User: What chemical problem does this site pose for an antibody?

Reply: The target, designated histidine-containing protein, transferase.6A, presents a polar helix beside loops where hydrophobic side chains lie among lysines and acids. A binder has to cover the greasy patches without burying charges or backbone groups unpartnered. All structures and binding changes here are predictions, not measurements.

User: Here are the sequences, numbered sequentially along each chain rather than by an antibody scheme.

Target: MKIFRKCDNMIMINLDCLETASKLVSMCEKYKDQMDMDVIYGRYVIDACSILAVTSLVGNIVKIQANCNDNSSLQSLKNDIISIGGWVPIQFKKE

Starting Fv: VH: QVQLKESGPGLVAPSQSLSITCTVSGFSLTDYDINWVRQPPGKGLEWLGMISSNGSTTYNSALKSRLSISKDNSKSQVFLKMNSLHTDDTARYYCARSEDQFLLYWGQGTTLTVSS VL: DIQMTQSPASLSASVGETVTITCRASGNVSYYVAWYQQKQGKSPQLLVYYITLLLDGVPSRFSGSGSGTQYSLKINSLQPEDFGSYYCQHSDNYRWTFGGGTKLEIK

The predicted pose of the binder on its target:
């Protein structure tokens, strides 16, 4: 299922431990006044800034989706999340 | 099926304006970014600019003063306008859909010749 | 703006050889480095993205590598269909820069 988005801003990250989850929440907190950020796992959609909710997903690969009209802010967020570790690049499929 | 197709005037005189249209199908322009890239005969690729799904634009800094990119989401069309054409603007012009800042789907391109 | 200096500009090689094409960035670049192949008379096609990842359907004889300012595309055991032009590309903050290209010709 593909969720409608203004920009394709999904990043996949392996929440391998509590430290990774905590770093993710801390990075997303830096951007909370600029954009809405969700963590998606199967049918669950949770606030990326909720430490309790994000840590409950430790042990899983999750998607982060941001909704923002400012491309510079989106690029900065993407770079910060990739720097945490555990980044799982999306495999592109042709047609 | 994702498709992009460029159409343009083919031949224009120097100092005139170029208008090229990219018609897309298989996706909505509200969901994806579209880029313009050109290639002079026998030369390399040059990125011209991009219009994002939300309508914001970014341009090649060397060409910014002469470029304008716009779109009509309802017609699935993206427009490239370039003013004050020179013979150096002779090239094949491509539109391409980007995925996460990578150019995955390309049109076939359309040739523009700038000549007296 | 970051510039991408691609080398060599042209390269002659035989089927079965291994070749390496390089791009040097004028400053550190992020993960948004790609390689495109363009066969004579055709549109460019994405081969490698995020420095090292192969687009689905690209043969494993292609590999990308690099970090900082140095990036490479390696083609092991060249096949006849590999001859054509190759371009590195960097994007940052939705600005795109191509290298000058490498024409790979049969020897």
């Amino acid at each position: 299922m593909k969720i409608f988005r203004k920009c394709d801003n999904m990043i996949m990250i392996n929440l391998d431990c509590l430290e990774t989850a905590s770093k993710l929440v801390s990075m997303c907190e830096k951007y909370k006044d600029q954009m809405d950020m969700d963590v998606i796992y199967g049918r669950y959609v949770i606030d990326a800034c909720s430490i309790l909710a994000v840590t409950s997903l430790v042990g899983n690969i999750v998607k982060i989706q941001a909704n923002c009209n400012d491309n510079s802010s989106l690029q900065s967020l993407k770079n910060d999340i990739i720097s945490i570790g555990g980044w799982v690049p999306i495999q592109f499929k042709k047609e | 099926q994702v498709q992009l197709k460029e159409s343009g005037p083919g031949l224009v005189a120097p100092s005139q304006s170029l208008s090229i249209t990219c018609t897309v199908s298989g996706f909505s322009l509200t969901d994806y970014d579209i880029n313009w890239v050109r290639q002079p005969p026998g030369k390399g690729l040059e990125w011209l600019g991009m219009i994002s799904s939300n309508g914001s634009t970014t341009y090649n800094s060397a060409l910014k003063s002469r470029l304008s990119i716009s779109k009509d989401n309802s017609k699935s069309q993206v427009f490239l306008k370039m003013n004050s054409l020179h013979t150096d603007d002779t090239a094949r012009y491509y539109c391409a859909r980007s995925e996460d800042q990578f150019l995955l789907y390309w049109g076939q391109g359309t040739t523009l010749t700038v000549s007296s | 703006d970051i510039q991408m200096t691609q080398s060599p500009a042209s390269l002659s090689a035989s089927v079965g050889e291994t070749v390496t094409i390089t791009c040097r960035a004028s400053g550190n670049v992020s993960y948004y480095v790609a390689w495109y192949q363009q066969k004579q008379g055709k549109s460019p096609q994405l081969l490698v993205y995020y420095i090292t990842l192969l687009l689905d359907g690209v043969p494993s004889r292609f590999s990308g590598s690099g970090s900082g300012t140095q990036y490479s595309l390696k083609i092991n055991s060249l096949q006849p269909e590999d001859f054509g032009s190759y371009y590195c590309q960097h994007s940052d903050n939705y600005r795109w820069t191509f290298g000058g290209g490498t024409k790979l010709e049969i020897k």

Each round changes the parent, the best design so far. What does heavy-chain Q101E, in CDR-H3, do?

Reply: It ranks lower, so the parent stays. Gln101 hydrogen-bonds to target Gln75, whereas the glutamate variant cannot be placed reliably. Swapping a neutral amide for a charge may be costly here.

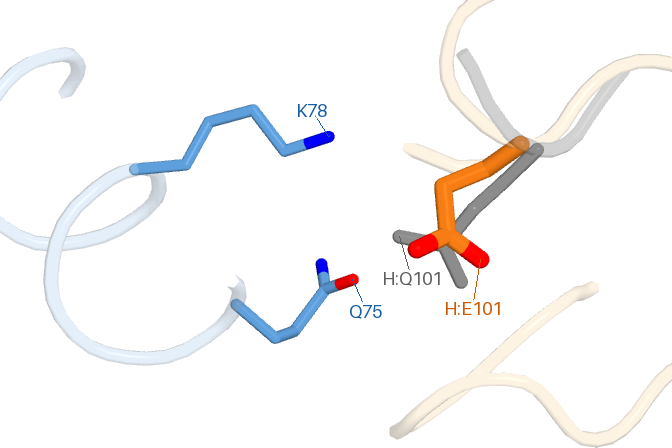
Heavy-chain Q101E near target Gln75 and Lys78, with the old side chain gray, the new one orange and target residues blue. Dashes in these pictures mark polar contacts in a single prediction; the text follows the consensus of the predictions, so the two can differ.

User: What about light-chain Y49V, in the framework?

Reply: It is expected to be a much weaker binder and is dropped. Tyr49 lies against target Phe92 and hydrogen-bonds to the backbone of target Ile90 and Phe92. Valine has neither ring nor hydroxyl, which probably matters, though the variant's binding geometry is uncertain.

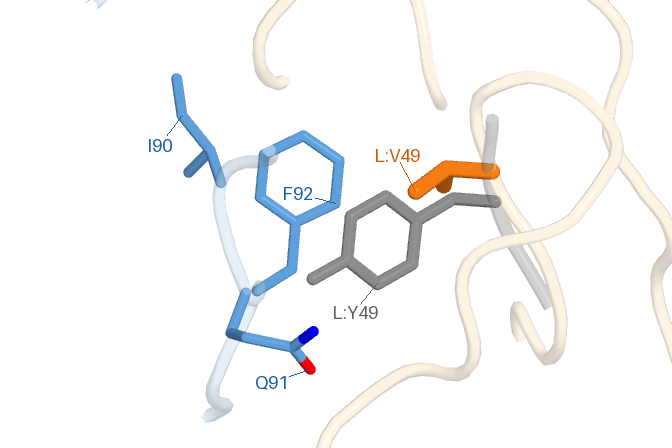
Light-chain Y49V with target Ile90, Gln91 and Phe92.

User: And light-chain D92S, in CDR-L3?

Reply: The ranking holds level, and the parent stays. Asp92 only grazes target Gln75, and serine just brushes target Gln75 and Asn79, suggesting a peripheral position. Added contacts elsewhere, including a hydrogen bond from heavy-chain Gln101 to target Lys78, bring no net gain.

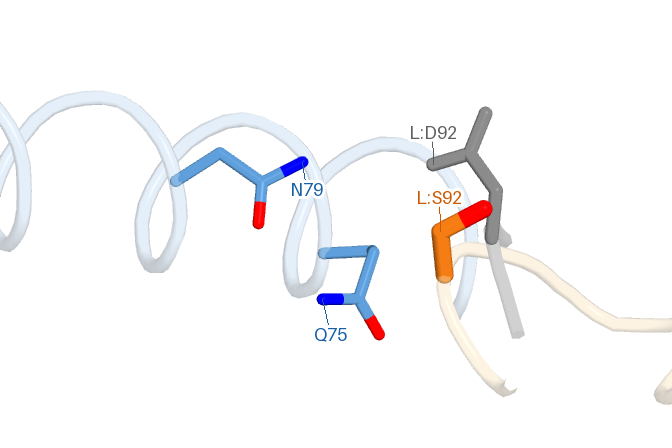
Light-chain D92S with target Gln75 and Asn79.

User: How does heavy-chain Y105W, in CDR-H3, fare?

Reply: It ranks about the same and is not kept. Tyrosine's hydrogen bond to the backbone of target Glu95 gives way to tryptophan resting on target Lys94. That packing, with new hydrogen bonds elsewhere, may offset the loss.

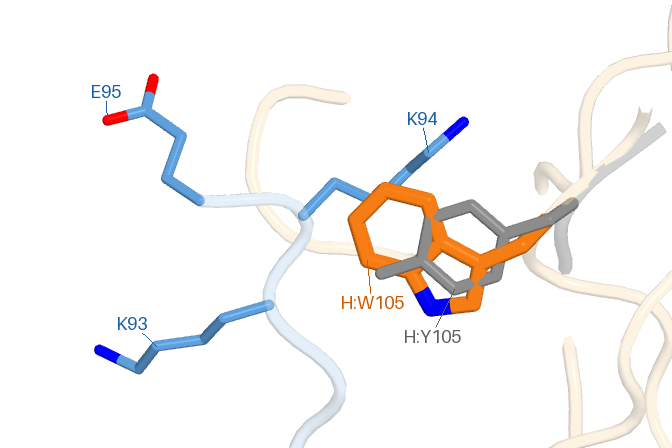
Heavy-chain Y105W with target Lys93, Lys94 and Glu95.

User: What happens with light-chain D56W, in CDR-L2?

Reply: This ranks higher and becomes the parent. Aspartate scarcely reaches target Gln91 and Phe92, while tryptophan lies across target Phe92, Lys93 and Lys94. Its broad ring plausibly suits both the phenyl group and the lysines' hydrocarbon stems. Light-chain Leu55 loses contact with target Lys94, but heavy-chain Arg97 gains a salt bridge to target Glu95.

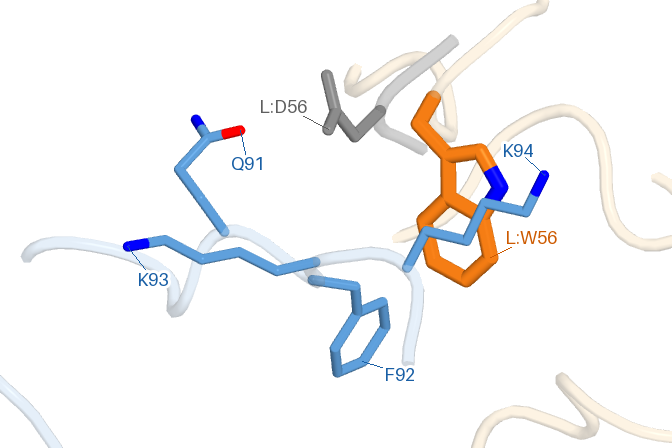
Light-chain D56W with target Gln91, Phe92, Lys93 and Lys94.

User: What about heavy-chain D31E, in CDR-H1?

Reply: Predicted binding is essentially unchanged, so Asp31 stays. Its salt bridge to target Arg5 disappears, and the longer glutamate merely skims target Lys6 and Cys7. That bridge apparently contributes little.

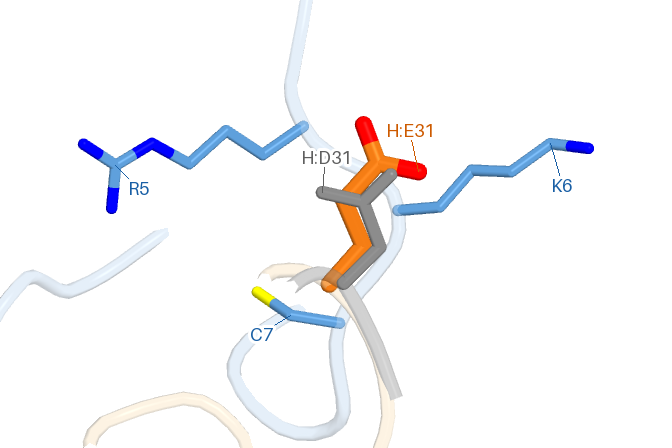
Heavy-chain D31E with target Arg5, Lys6 and Cys7.

User: And light-chain Y49W?

Reply: It ranks far lower, and the parent stands. Tyr49 both covers target Phe92 and hydrogen-bonds to its backbone; with tryptophan, no dependable binding arrangement emerges. Taken with valine, this suggests that the position needs tyrosine's particular size and hydroxyl.

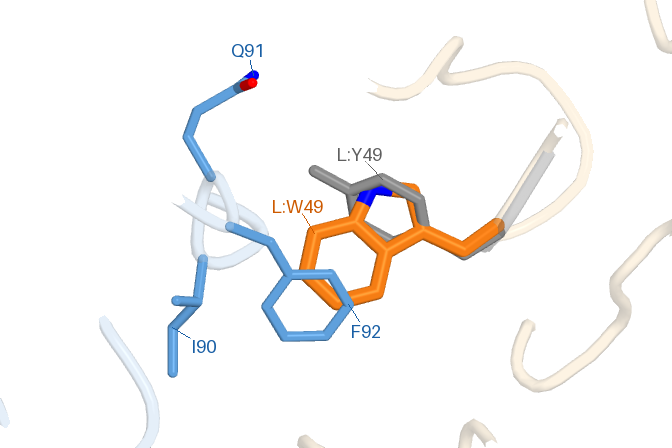
Light-chain Y49W, laid onto the earlier design's pose, with target Ile90, Gln91 and Phe92.

User: What does heavy-chain S56E, in CDR-H2, do?

Reply: The variant is expected to be a stronger binder and is carried forward. Serine hydrogen-bonds to target Asn71; glutamate packs against that residue and bonds to its backbone, while heavy-chain Ser52 also gains a hydrogen bond to it. This fuller engagement seems to outweigh the like charge of nearby target Asp70.

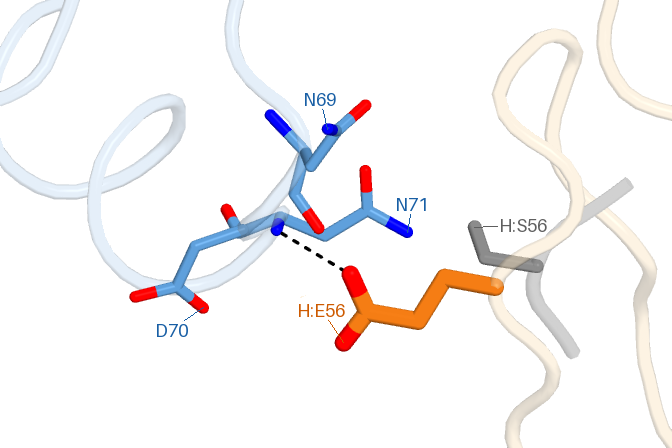
Heavy-chain S56E with target Asn69, Asp70 and Asn71.

User: How about light-chain L53A, in CDR-L2?

Reply: It ranks alongside the parent, which stays. Leucine rests on target Pro89, and alanine makes no lasting contact, so this hydrophobic contact looks dispensable.

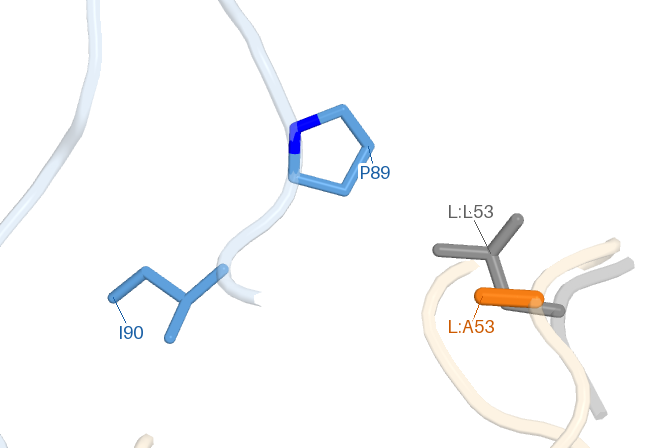
Light-chain L53A with target Pro89 and Ile90.

User: What does heavy-chain Q101E do in the current parent?

Reply: Again it ranks lower and is set aside. This time glutamate keeps glutamine's hydrogen bond to target Gln75, so the contacts don't explain the drop. The cost of stripping water from a carboxylate would fit both rounds.

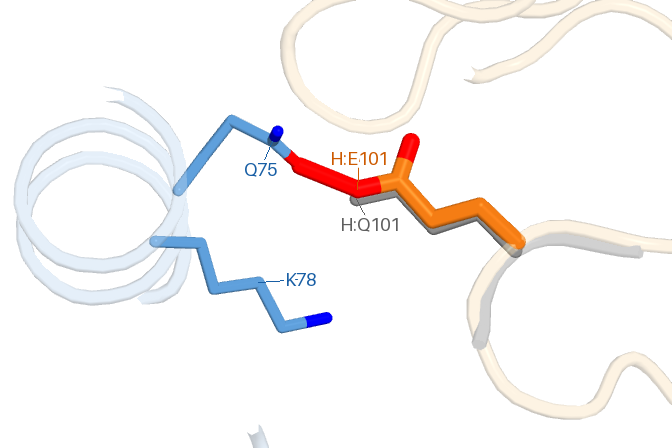
Heavy-chain Q101E with target Gln75 and Lys78.

User: And heavy-chain R97F, at the base of CDR-H3?

Reply: A much weaker binder is expected, so it is discarded. Arginine's salt bridge to target Glu95 is lost, phenylalanine finds no steady partner on the target, and the antibody shifts position. The rigid ring may disturb the loop.

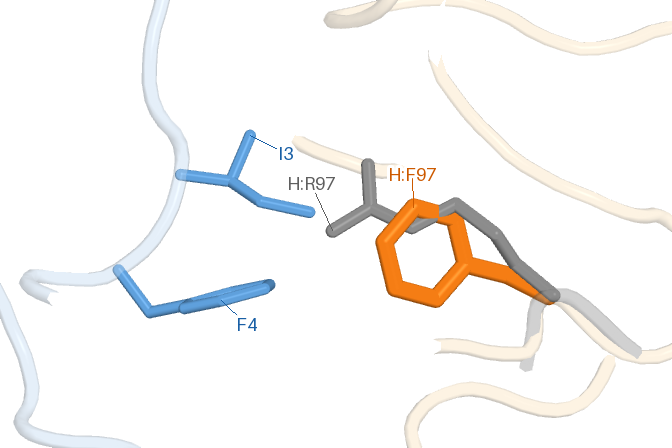
Heavy-chain R97F, with the old binder laid onto the new pose, and target Ile3 and Phe4.

User: What about heavy-chain F102H, in CDR-H3?

Reply: It ranks higher, giving a new parent. Both rings pack against target Phe92. Elsewhere, heavy-chain Tyr32 gains a hydrogen bond to target Glu95, and heavy-chain Asp100 loses contact with target Phe92. The smaller, more polar ring may let its neighbours settle differently, though the direct contact doesn't account for the gain.

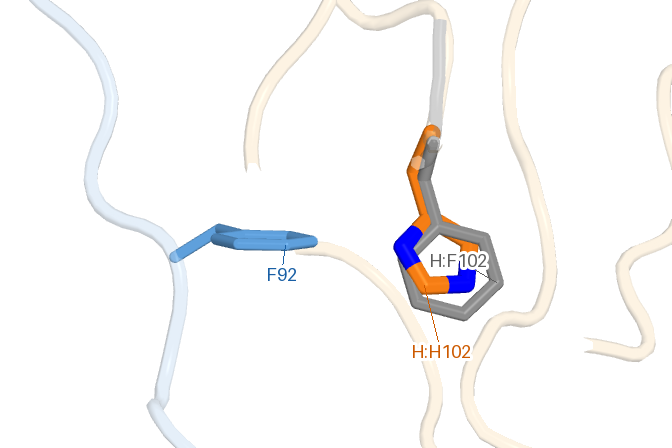
Heavy-chain F102H with target Phe92.

User: How does light-chain W96I, in CDR-L3, fare?

Reply: It is expected to be a stronger binder and becomes the parent. Neither residue consistently touches the target, so contacts offer no explanation. This position usually lies where the two antibody chains meet, and a smaller side chain might adjust how their loops sit.

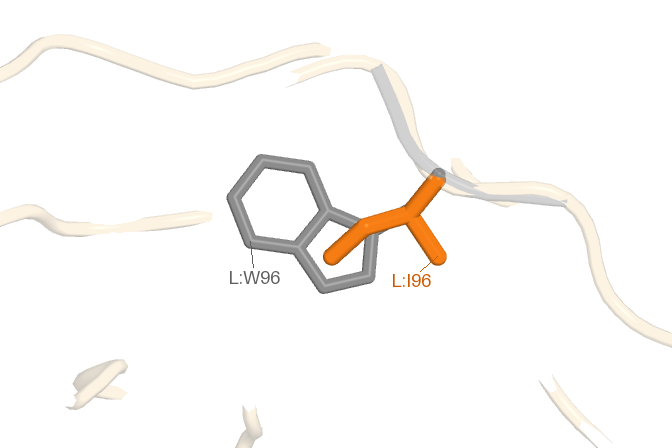
Light-chain W96I, with no target residue close enough to be drawn.

User: And heavy-chain R97Q?

Reply: The ranking barely moves, and Arg97 stays. Glutamine loses the salt bridge to target Glu95 and makes no stable target contact. Possibly in compensation, heavy-chain Glu99 no longer sits near that acid, and heavy-chain Ser53 hydrogen-bonds to target Arg5. Since both replacements lose the bridge, phenylalanine's large penalty more likely reflects its shape or hydrophobicity.

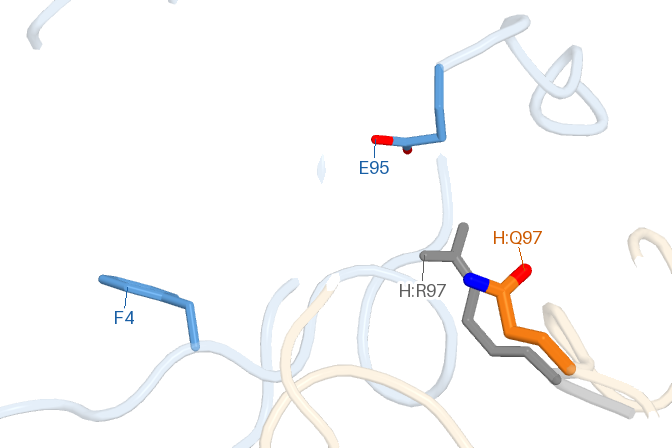
Heavy-chain R97Q with target Phe4 and Glu95.

User: What about heavy-chain L104I, in CDR-H3?

Reply: It ranks level with the parent and is not adopted. Both isomers lean on target Phe92, so either branching pattern seems to serve.

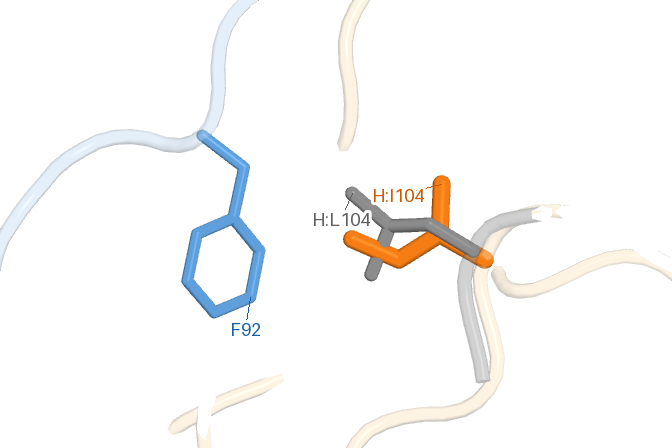
Heavy-chain L104I with target Phe92.

User: Which design is best overall?

Reply: The one carrying light-chain D56W and W96I with heavy-chain S56E and F102H. It ranks far higher than the start, and its modelled interface is moderately confident.

Final Fv: VH: QVQLKESGPGLVAPSQSLSITCTVSGFSLTDYDINWVRQPPGKGLEWLGMISSNGETTYNSALKSRLSISKDNSKSQVFLKMNSLHTDDTARYYCARSEDQHLLYWGQGTTLTVSS VL: DIQMTQSPASLSASVGETVTITCRASGNVSYYVAWYQQKQGKSPQLLVYYITLLLWGVPSRFSGSGSGTQYSLKINSLQPEDFGSYYCQHSDNYRITFGGGTKLEIK

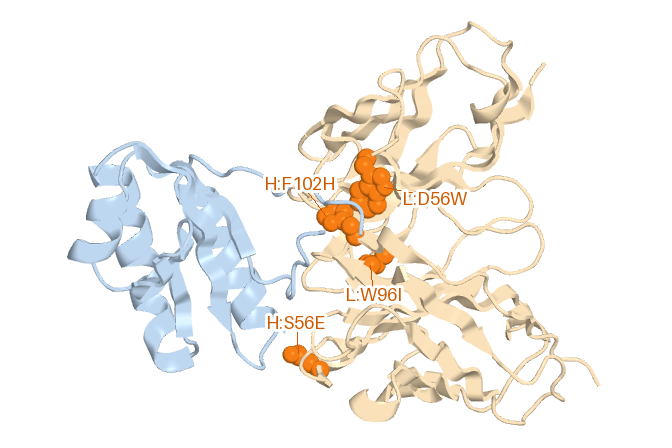
The whole final complex, with the target pale blue, the binder pale orange and side chains that differ from the start as orange spheres.

User: What does this target want from a binder?

Reply: The predictions favor surrounding target Phe92 with rings and hydrophobic side chains. That means tyrosine at light-chain 49, which also bonds to the target backbone, and tryptophan at light-chain 56, reaching across to target Lys93 and Lys94. Histidine is preferred to phenylalanine at heavy-chain 102, and leucine or isoleucine serves at heavy-chain 104.

On the polar side, they favor glutamate at heavy-chain 56 against target Asn71, and neutral glutamine at heavy-chain 101 facing target Gln75. Away from the target, isoleucine is preferred to tryptophan at light-chain 96. Heavy-chain 31 and 105 and light-chain 53 and 92 tolerate the changes tried, and heavy-chain 97 accepts arginine or glutamine.

The changes to avoid, by these predictions, are valine or tryptophan at light-chain 49, phenylalanine at heavy-chain 97 and glutamate at heavy-chain 101.